Researcher: The target is adenosylcobinamide kinase from Halalkalibacter oceani, possibly just one domain, and the binder is a nanobody.

Target sequence: MICFMTGGVRSGKSRYAEQRAIELAQKKDCRLHYLATSAVYDGEMEQRVNFHQQQRQASGQNWHVWEQERNVDTLLAQIDKQDVVLLDCVTTLVSNELFYGWERGEERWRDADYQRKVVAKLTALFTQLAADYQAVIVSNEVTSDLPVADEGTFVYQRILGQLHCELVALADEAIELECGVPCWKKGGRVC

Starting nanobody: QVQLQESGGGLVQAGGSLRLSCAASGSISGIYETGWYRQAPGKLRELVAAIYSSGSTEYADSVKGRFTISRDNAKNTVYLQMNSLKAEDTAVYYCNAIQREGRLKDFYWGQGTQVTVSS

Computed backbone of the complex, before any changes:
């Protein structure tokens, strides 16, 4: 089961997604898992991660937080089926996978075979989440901070758009958030 | 698993003091942050004070100079000394711990202890 959520930066979608995950986990013996795709690179990034941690603590829930930038699919083996998974976020995850090695000057994203492998890996992740888990998946409509120039941005946007279409097709619920207000694009509030 | 048990809450007059205790038990290896949060009815839990494994502390602006967090490692217990209590400090106080194992962070909460400050 997938609930797919989109919205712009500061749309309130992170808070709304956490609340949706908590609602789904009210079933007996369901645990909450948060897949954190952001990496801590320096003090500024570390501060942003700490802000999100404080937000999660404010919920009063026993979160299991997995801090992993890439290969998030490998975490599923450590998560019980029918547990609730909050993936935050697809936008960052695609960037992490596509631009892997950019710090070393690598441009793997230029290779069409690599692009297909990234799409295949993430499609498999979403298919498994849909089949075996209860998932809230968060993505942005706009990305502001990519490590590459215009050509890399174009490849990224194309892949992200393809994956968003796949997520809408897999999802039981699709919600767009505008200033904290949900707009259901698919399904209802069914868990 | 980590279990957290709070104690020391109660009714106190404004200007008075209370000391809260949070005892941790179970598989406590890897706890790197323990703290106190409070929640008034209809509100989210808010940070009051935290203590890190390094010994560093953090306080909410509203309690700085009045509250002190401390730790007794031998007893696996964290304390919150609350002085100069005000009516707005009335809340349920919760102990929270964060345990890290590699890339996994687990959040644990106690059951809470009521603090009521009468004017």
């Amino acid at each position: 089961m997938i609930c797919f959520m989109t919205g712009g930066v500061r749309s309130g979608k992170s808070r709304y997604a956490e609340q949706r995950a908590i609602e789904l986990a009210q079933k007996k013996d369901c645990r909450l898992h948060y897949l954190a795709t952001s990496a801590v690179y320096d003090g500024e990034m570390e501060q942003r991660v700490n802000f999100h941690q404080q937000q999660r603590q404010a919920s009063g829930q026993n979160w299991h937080v997995w801090e992993q930038e890439r290969n998030v699919d490998t975490l599923l083996a450590q998560i019980d089926k029918q547990d609730v998974v909050l993936l935050d976020c697809v936008t960052t995850l695609v960037s992490n996978e596509l631009f892997y090695g950019w710090e070393r000057g690598e441009e793997r994203w230029r290779d069409a075979d690599y692009q297909r492998k990234v799409v295949a890996k993430l499609t498999a992740l979403f298919t498994q989440l849909a089949a075996d888990y209860q998932a809230v998946i968060v993505s942005n409509e706009v990305t502001s901070d990519l490590p590459v120039a215009d050509e890399g941005t174009f490849v990224y946007q194309r892949i992200l758009g393809q994956l968003h279409c796949e997520l809408v097709a897999l999802a039981d619920e699709a919600i767009e958030l505008e200033c904290g207000v949900p707009c259901w694009k698919k399904g209802g509030r069914v868990c | 698993q980590v279990q957290l048990q709070e104690s020391g809450g109660g009714l106190v007059q404004a200007g008075g003091s209370l000391r809260l205790s949070c005892a941790a038990s179970g598989s406590i290896s890897g706890i790197y942050e323990t703290g106190w949060y409070r929640q008034a009815p209809g509100k989210l839990r808010e940070l009051v004070a935290a203590i890190y494994s390094s010994g560093s502390t953090e306080y909410a602006d509203s309690v700085k100079g009045r509250f002190t967090i401390s730790r007794d490692n031998a007893k696996n217990t964290v304390y919150l000394q609350m002085n100069s209590l005000k009516a707005e400090d009335t809340a349920v106080y919760y102990c929270n711990a964060i345990q890290r194992e590699g890339r996994l962070k687990d959040f644990y909460w106690g059951q809470g202890t009521q603090v009521t400050v009468s004017s």

Where does it sit?

Modeller: The structures and binding outcomes here are all computed, not measured. The nanobody's CDR3 runs along target strand W63 to E67, while its framework meets the neighbouring helix and loop around Q57 to N62. Numbering is sequential along each chain, with no antibody scheme.

Researcher: Take binder L104→R + D106→I. L104 rests against target H64 and W66, and D106 hydrogen-bonds to H64. Beneficial, detrimental or neutral?

Modeller: Predicted to be highly detrimental, so the starting design remains our template. No reliable pose emerges. Putting charge against aromatic rings and removing a hydrogen bond could each contribute.

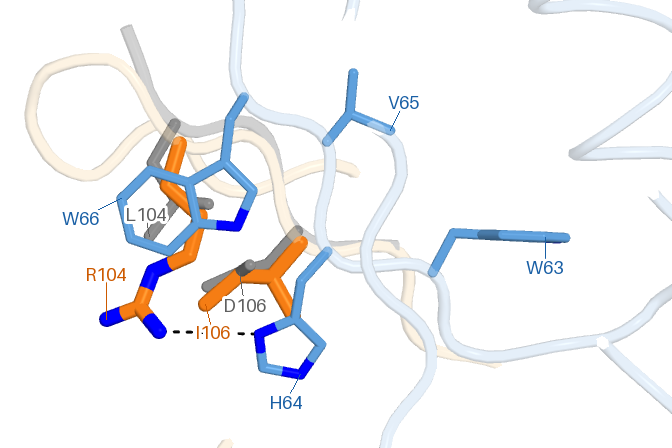
L104→R + D106→I near target H64 and W66, with old side chains gray, new ones orange and target residues blue. These views use one predicted model apiece and draw its polar contacts as dashes; the discussion ignores those that don't recur across predictions.

Researcher: How does I28→T + K105→S affect binding? I28 has no lasting contact. K105 pairs backbones with target V65, touches V65 and E67, hydrogen-bonds to Q53 and salt-bridges to E67, near positively charged R56.

Modeller: Favourably: predicted binding improves, and this becomes the template. S105 keeps only the backbone pairing, T28 makes no steady contact, and binder E33 gains a hydrogen bond to Q57. Relieving repulsion from R56 may outweigh the lost bonds, though neither substitution is isolated.

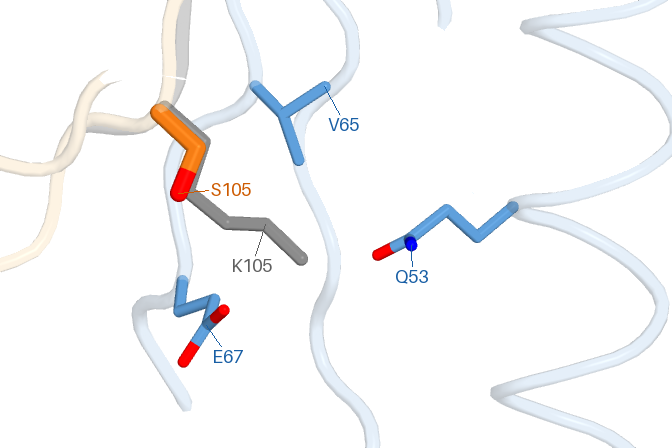
K105→S beside target Q53, V65 and E67.

Researcher: Is L104→F + D106→G an upgrade or a downgrade? These again replace the contacts with target H64 and W66.

Modeller: A predicted downgrade, so the template stays. F104 still covers both rings, but G106 loses the H64 hydrogen bond and only grazes W63. Glycine may also loosen the paired strand.

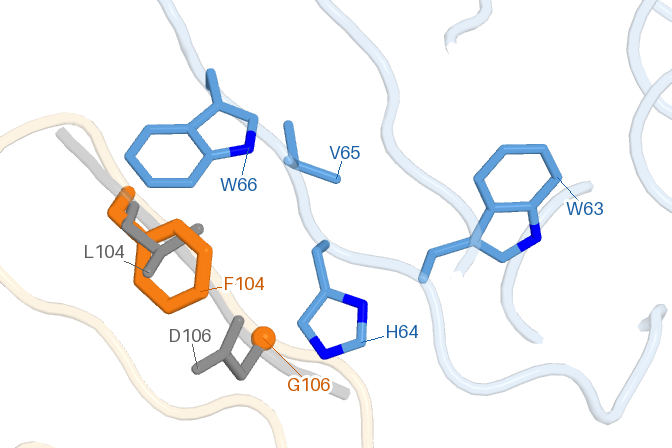
L104→F + D106→G along target W63 to W66.

Researcher: Can I order I98→N + D106→H + F107→D without losing binding? I98 touches target Q53 and Q57, and D106 bonds to H64. F107 nestles among R56, Q57, N62, W63 and V65, pairing backbones with W63.

Modeller: No, predicted binding drops sharply, with no dependable pose. Burying aspartate where an aromatic ring sat is plausibly costly, but the other substitutions could share the blame.

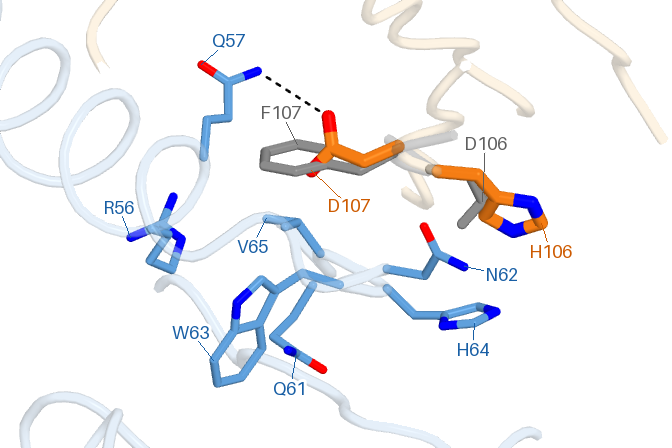
F107→D + D106→H near target Q57, W63 and H64.

Researcher: Does E33→Y + L104→N bind more tightly than the template? E33 hydrogen-bonds to target Q57, and L104 covers H64 and W66.

Modeller: No, predicted binding is weaker. Y33 reaches V49, N104 retains only W66, and binder R45 loses its backbone bond to A58. Polar asparagine is probably a poorer cover for those rings.

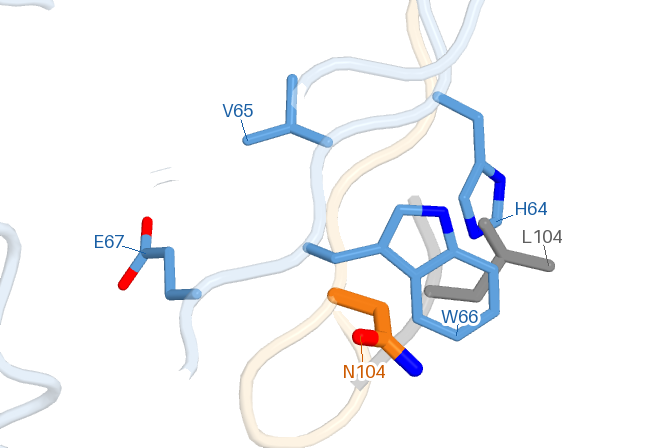
L104→N beside target H64 and W66.

Researcher: Which label fits R100→N + Y108→V? R100 salt-bridges to target E67, and Y108 just brushes N62.

Modeller: Strongly detrimental in the prediction, with no trustworthy pose. The salt bridge cannot survive, but valine might also remove support for CDR3 itself. The contacts don't settle which matters.

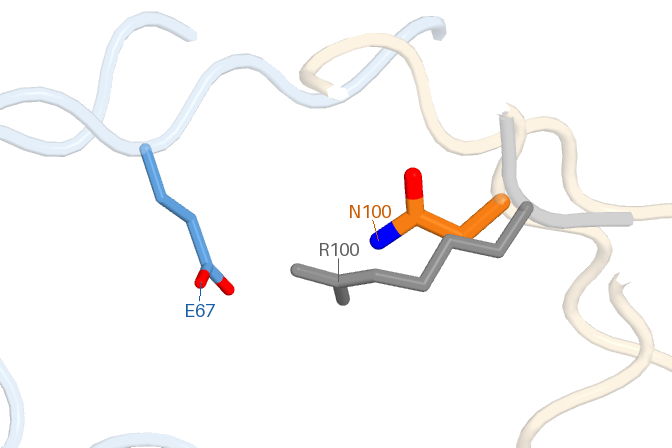
R100→N near target E67.

Researcher: What is the effect of S105→Y + D106→T? S105 pairs backbones with target V65, and D106 bonds to H64.

Modeller: Neutral: predicted binding is about the same, and we keep the template. Y105 preserves the pairing and adds packing against Y41 and E67, while T106 leans on H64. Binder E33 gains a salt bridge to R48 as R100 loses its own to E67. Gains and losses seem to cancel.

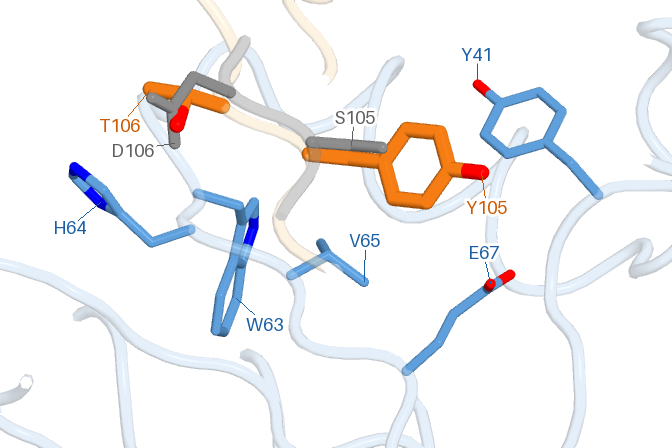
S105→Y + D106→T near target Y41, H64, V65 and E67.

Researcher: Upgrade or downgrade for S105→L + F107→D? S105 pairs with target V65, and F107 fills the space between Q57 and the strand.

Modeller: A large predicted downgrade, without a credible pose. Position 105 has already accommodated bulky tyrosine, so I suspect D107, which both variants carrying it share with the loss of a pose.

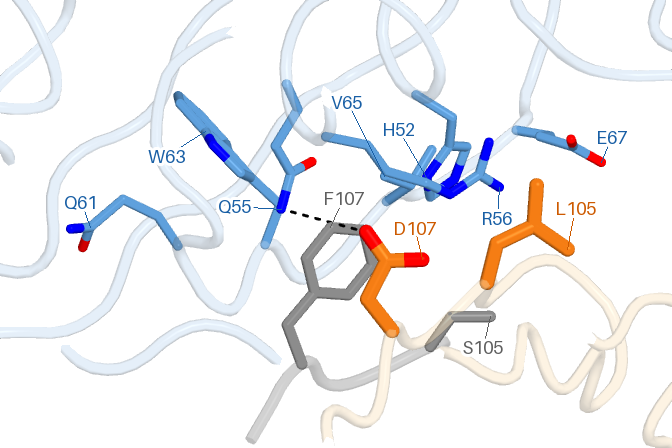
F107→D + S105→L near target R56, W63 and V65.

Researcher: Is S105→R + F107→L safe to order? It replaces the same partners of target V65 and W63.

Modeller: No, binding is expected to fall steeply, and no convincing pose forms. Arginine restores positive charge near R56, while leucine lacks phenylalanine's broad, flat face. Either could hurt.

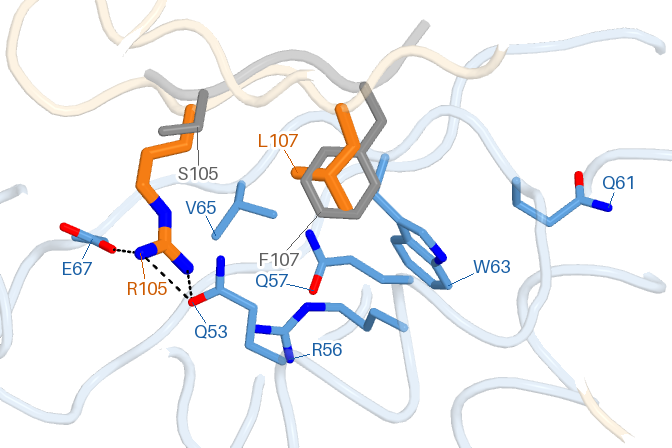
F107→L + S105→R near target R56, W63, V65 and E67.

Researcher: Does I98→V + F107→Y bind more tightly? I98 lies against target Q53 and Q57, and F107 spans helix and strand.

Modeller: No, modelled binding weakens. Y107 keeps the W63 pairing and most of the packing, losing N62, while V98 hardly reaches Q57. The shorter side chain at 98 may leave a gap.

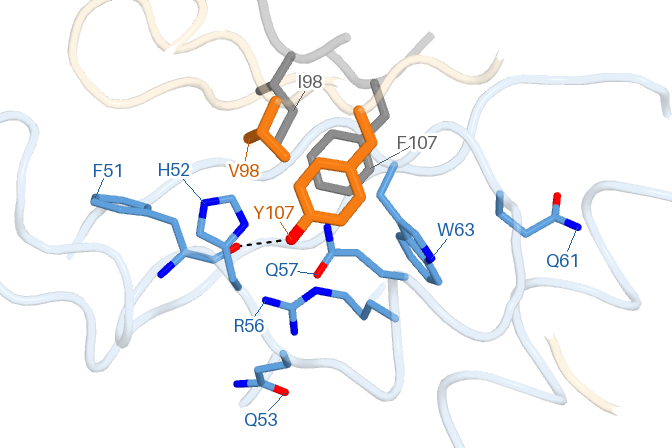
F107→Y + I98→V near target Q53, Q57 and W63.

Researcher: How would you label S54→D + D106→S + F107→Y? Binder S54 has no stable contact, D106 bonds to target H64, and F107 packs around W63.

Modeller: Beneficial, by prediction, and it becomes the template. S106 keeps the H64 bond, Y107 holds Q57, W63 and V65, and binder Y108 now packs against H64. D54 has no steady partner, and binder E33 and R45 lose their bonds to Q57 and A58. Evidently 106 needs no charge and 107 tolerates tyrosine, but the source of the gain is unclear.

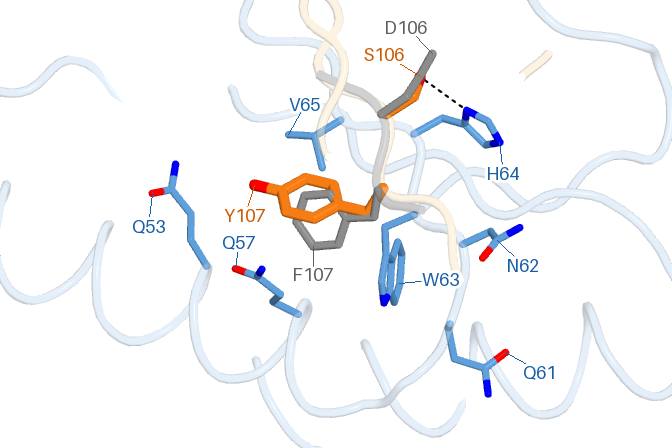
F107→Y + D106→S near target Q57, W63, H64 and V65.

Researcher: Characterise R103→G + S105→G. R103 packs against target E67 and bonds to its backbone, and S105 pairs with V65.

Modeller: Very unfavourable: predicted binding suffers badly, and the pose becomes uncertain. Glycine can still form backbone bonds, but such flexibility probably makes the strand costly to order, and R103's packing goes too.

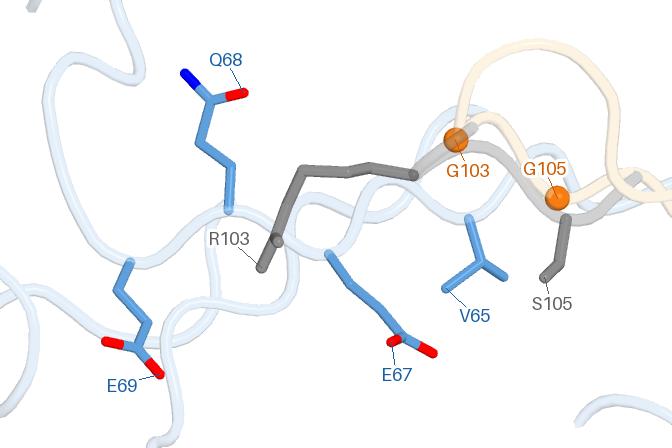
R103→G + S105→G near target V65 and E67, with the variant laid onto the earlier design's pose.

Researcher: Is L104→P + Y107→K + Y108→R an upgrade or a downgrade? L104 covers target H64 and W66, Y107 contacts Q57, W63 and V65, and Y108 touches H64.

Modeller: A severe predicted downgrade, with no reliable pose. Proline tends to distort strands, and positive side chains replace aromatic packing. Their effects can't be separated.

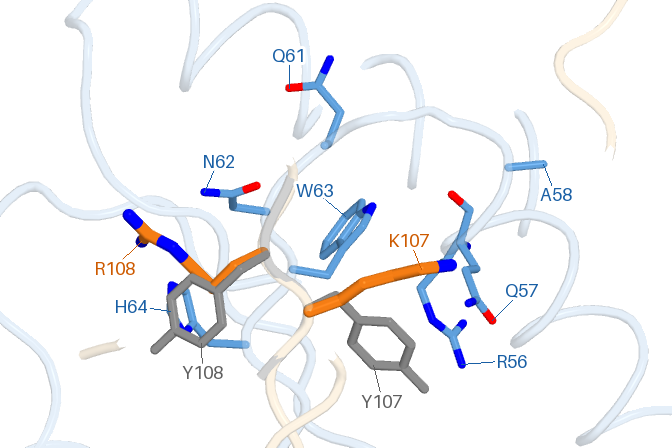
Y107→K + Y108→R near target Q57, W63 and H64, with the variant laid onto the earlier design's pose.

Researcher: Can I order R103→Q + L104→I without worry? R103 holds target E67, and L104 spans H64 and W66.

Modeller: No, binding is predicted to drop. Q103 keeps the backbone pairing and bonds to Q68, but loses the other E67 contacts. I104 touches only W66. Losing positive charge beside E67, or isoleucine's different branching, could explain it.

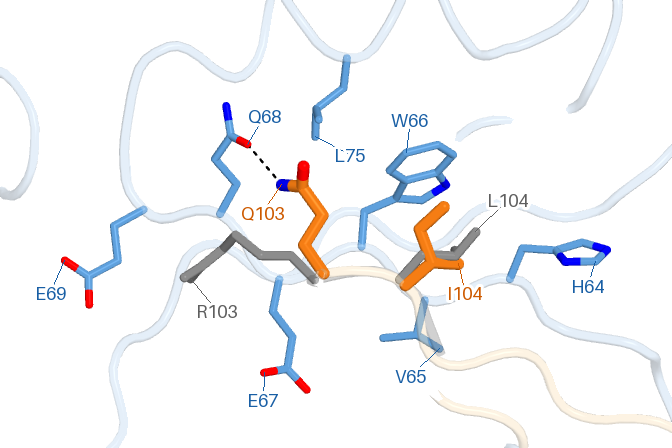
R103→Q + L104→I near target H64, W66, E67 and Q68.

Researcher: Does Y32→D + E33→A bind more tightly than the template? In CDR1, Y32 has no persistent contact and E33 only skims target Q57.

Modeller: Yes, it is predicted to bind more tightly, and becomes the template. A33 packs against target F51, D32 grazes V49, and S106 adds packing on H64, although R100 loses its E67 salt bridge. Small, nonpolar alanine plausibly makes room for F51, but D32 may contribute.

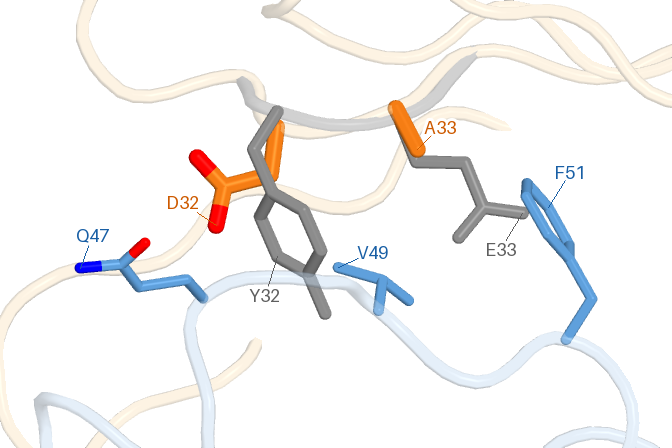
Y32→D + E33→A near target Q47, V49 and F51, with the old binder laid onto the new pose.

Researcher: Which design is best overall?

Modeller: That one, carrying I28→T + Y32→D + E33→A + S54→D + K105→S + D106→S + F107→Y. Its predicted binding is far better than the starting design's, and the modelled interface is confident.

Final sequence: QVQLQESGGGLVQAGGSLRLSCAASGSTSGIDATGWYRQAPGKLRELVAAIYSDGSTEYADSVKGRFTISRDNAKNTVYLQMNSLKAEDTAVYYCNAIQREGRLSSYYWGQGTQVTVSS

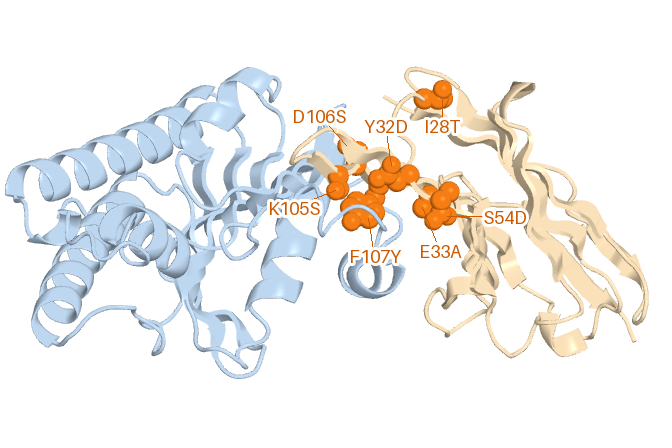
The whole final complex, with the target pale blue, the binder pale orange and side chains that differ from the start as orange spheres.

Researcher: So what does this target want from a binder?

Modeller: The predictions favour a CDR3 strand whose positions 103, 105 and 107 pair backbones with target E67, V65 and W63. Along it they favour arginine at 103, leucine at 104 over H64 and W66, serine at 105, a small hydrogen-bonding residue at 106 for H64, and an aromatic ring at 107. Binder Y108 and W109 extend the contact to target N62, Q61 and G60.

They also favour a hydrophobic pocket for target F51, lined by binder A33, Y37, L47, A50, Y52 and I98. Salt bridges to E67 appear dispensable. Avoid glycine or proline in the pairing strand, charged or nonaromatic residues at 107, and polar or smaller replacements at 98 or 104, remembering that all these warnings come from combined substitutions.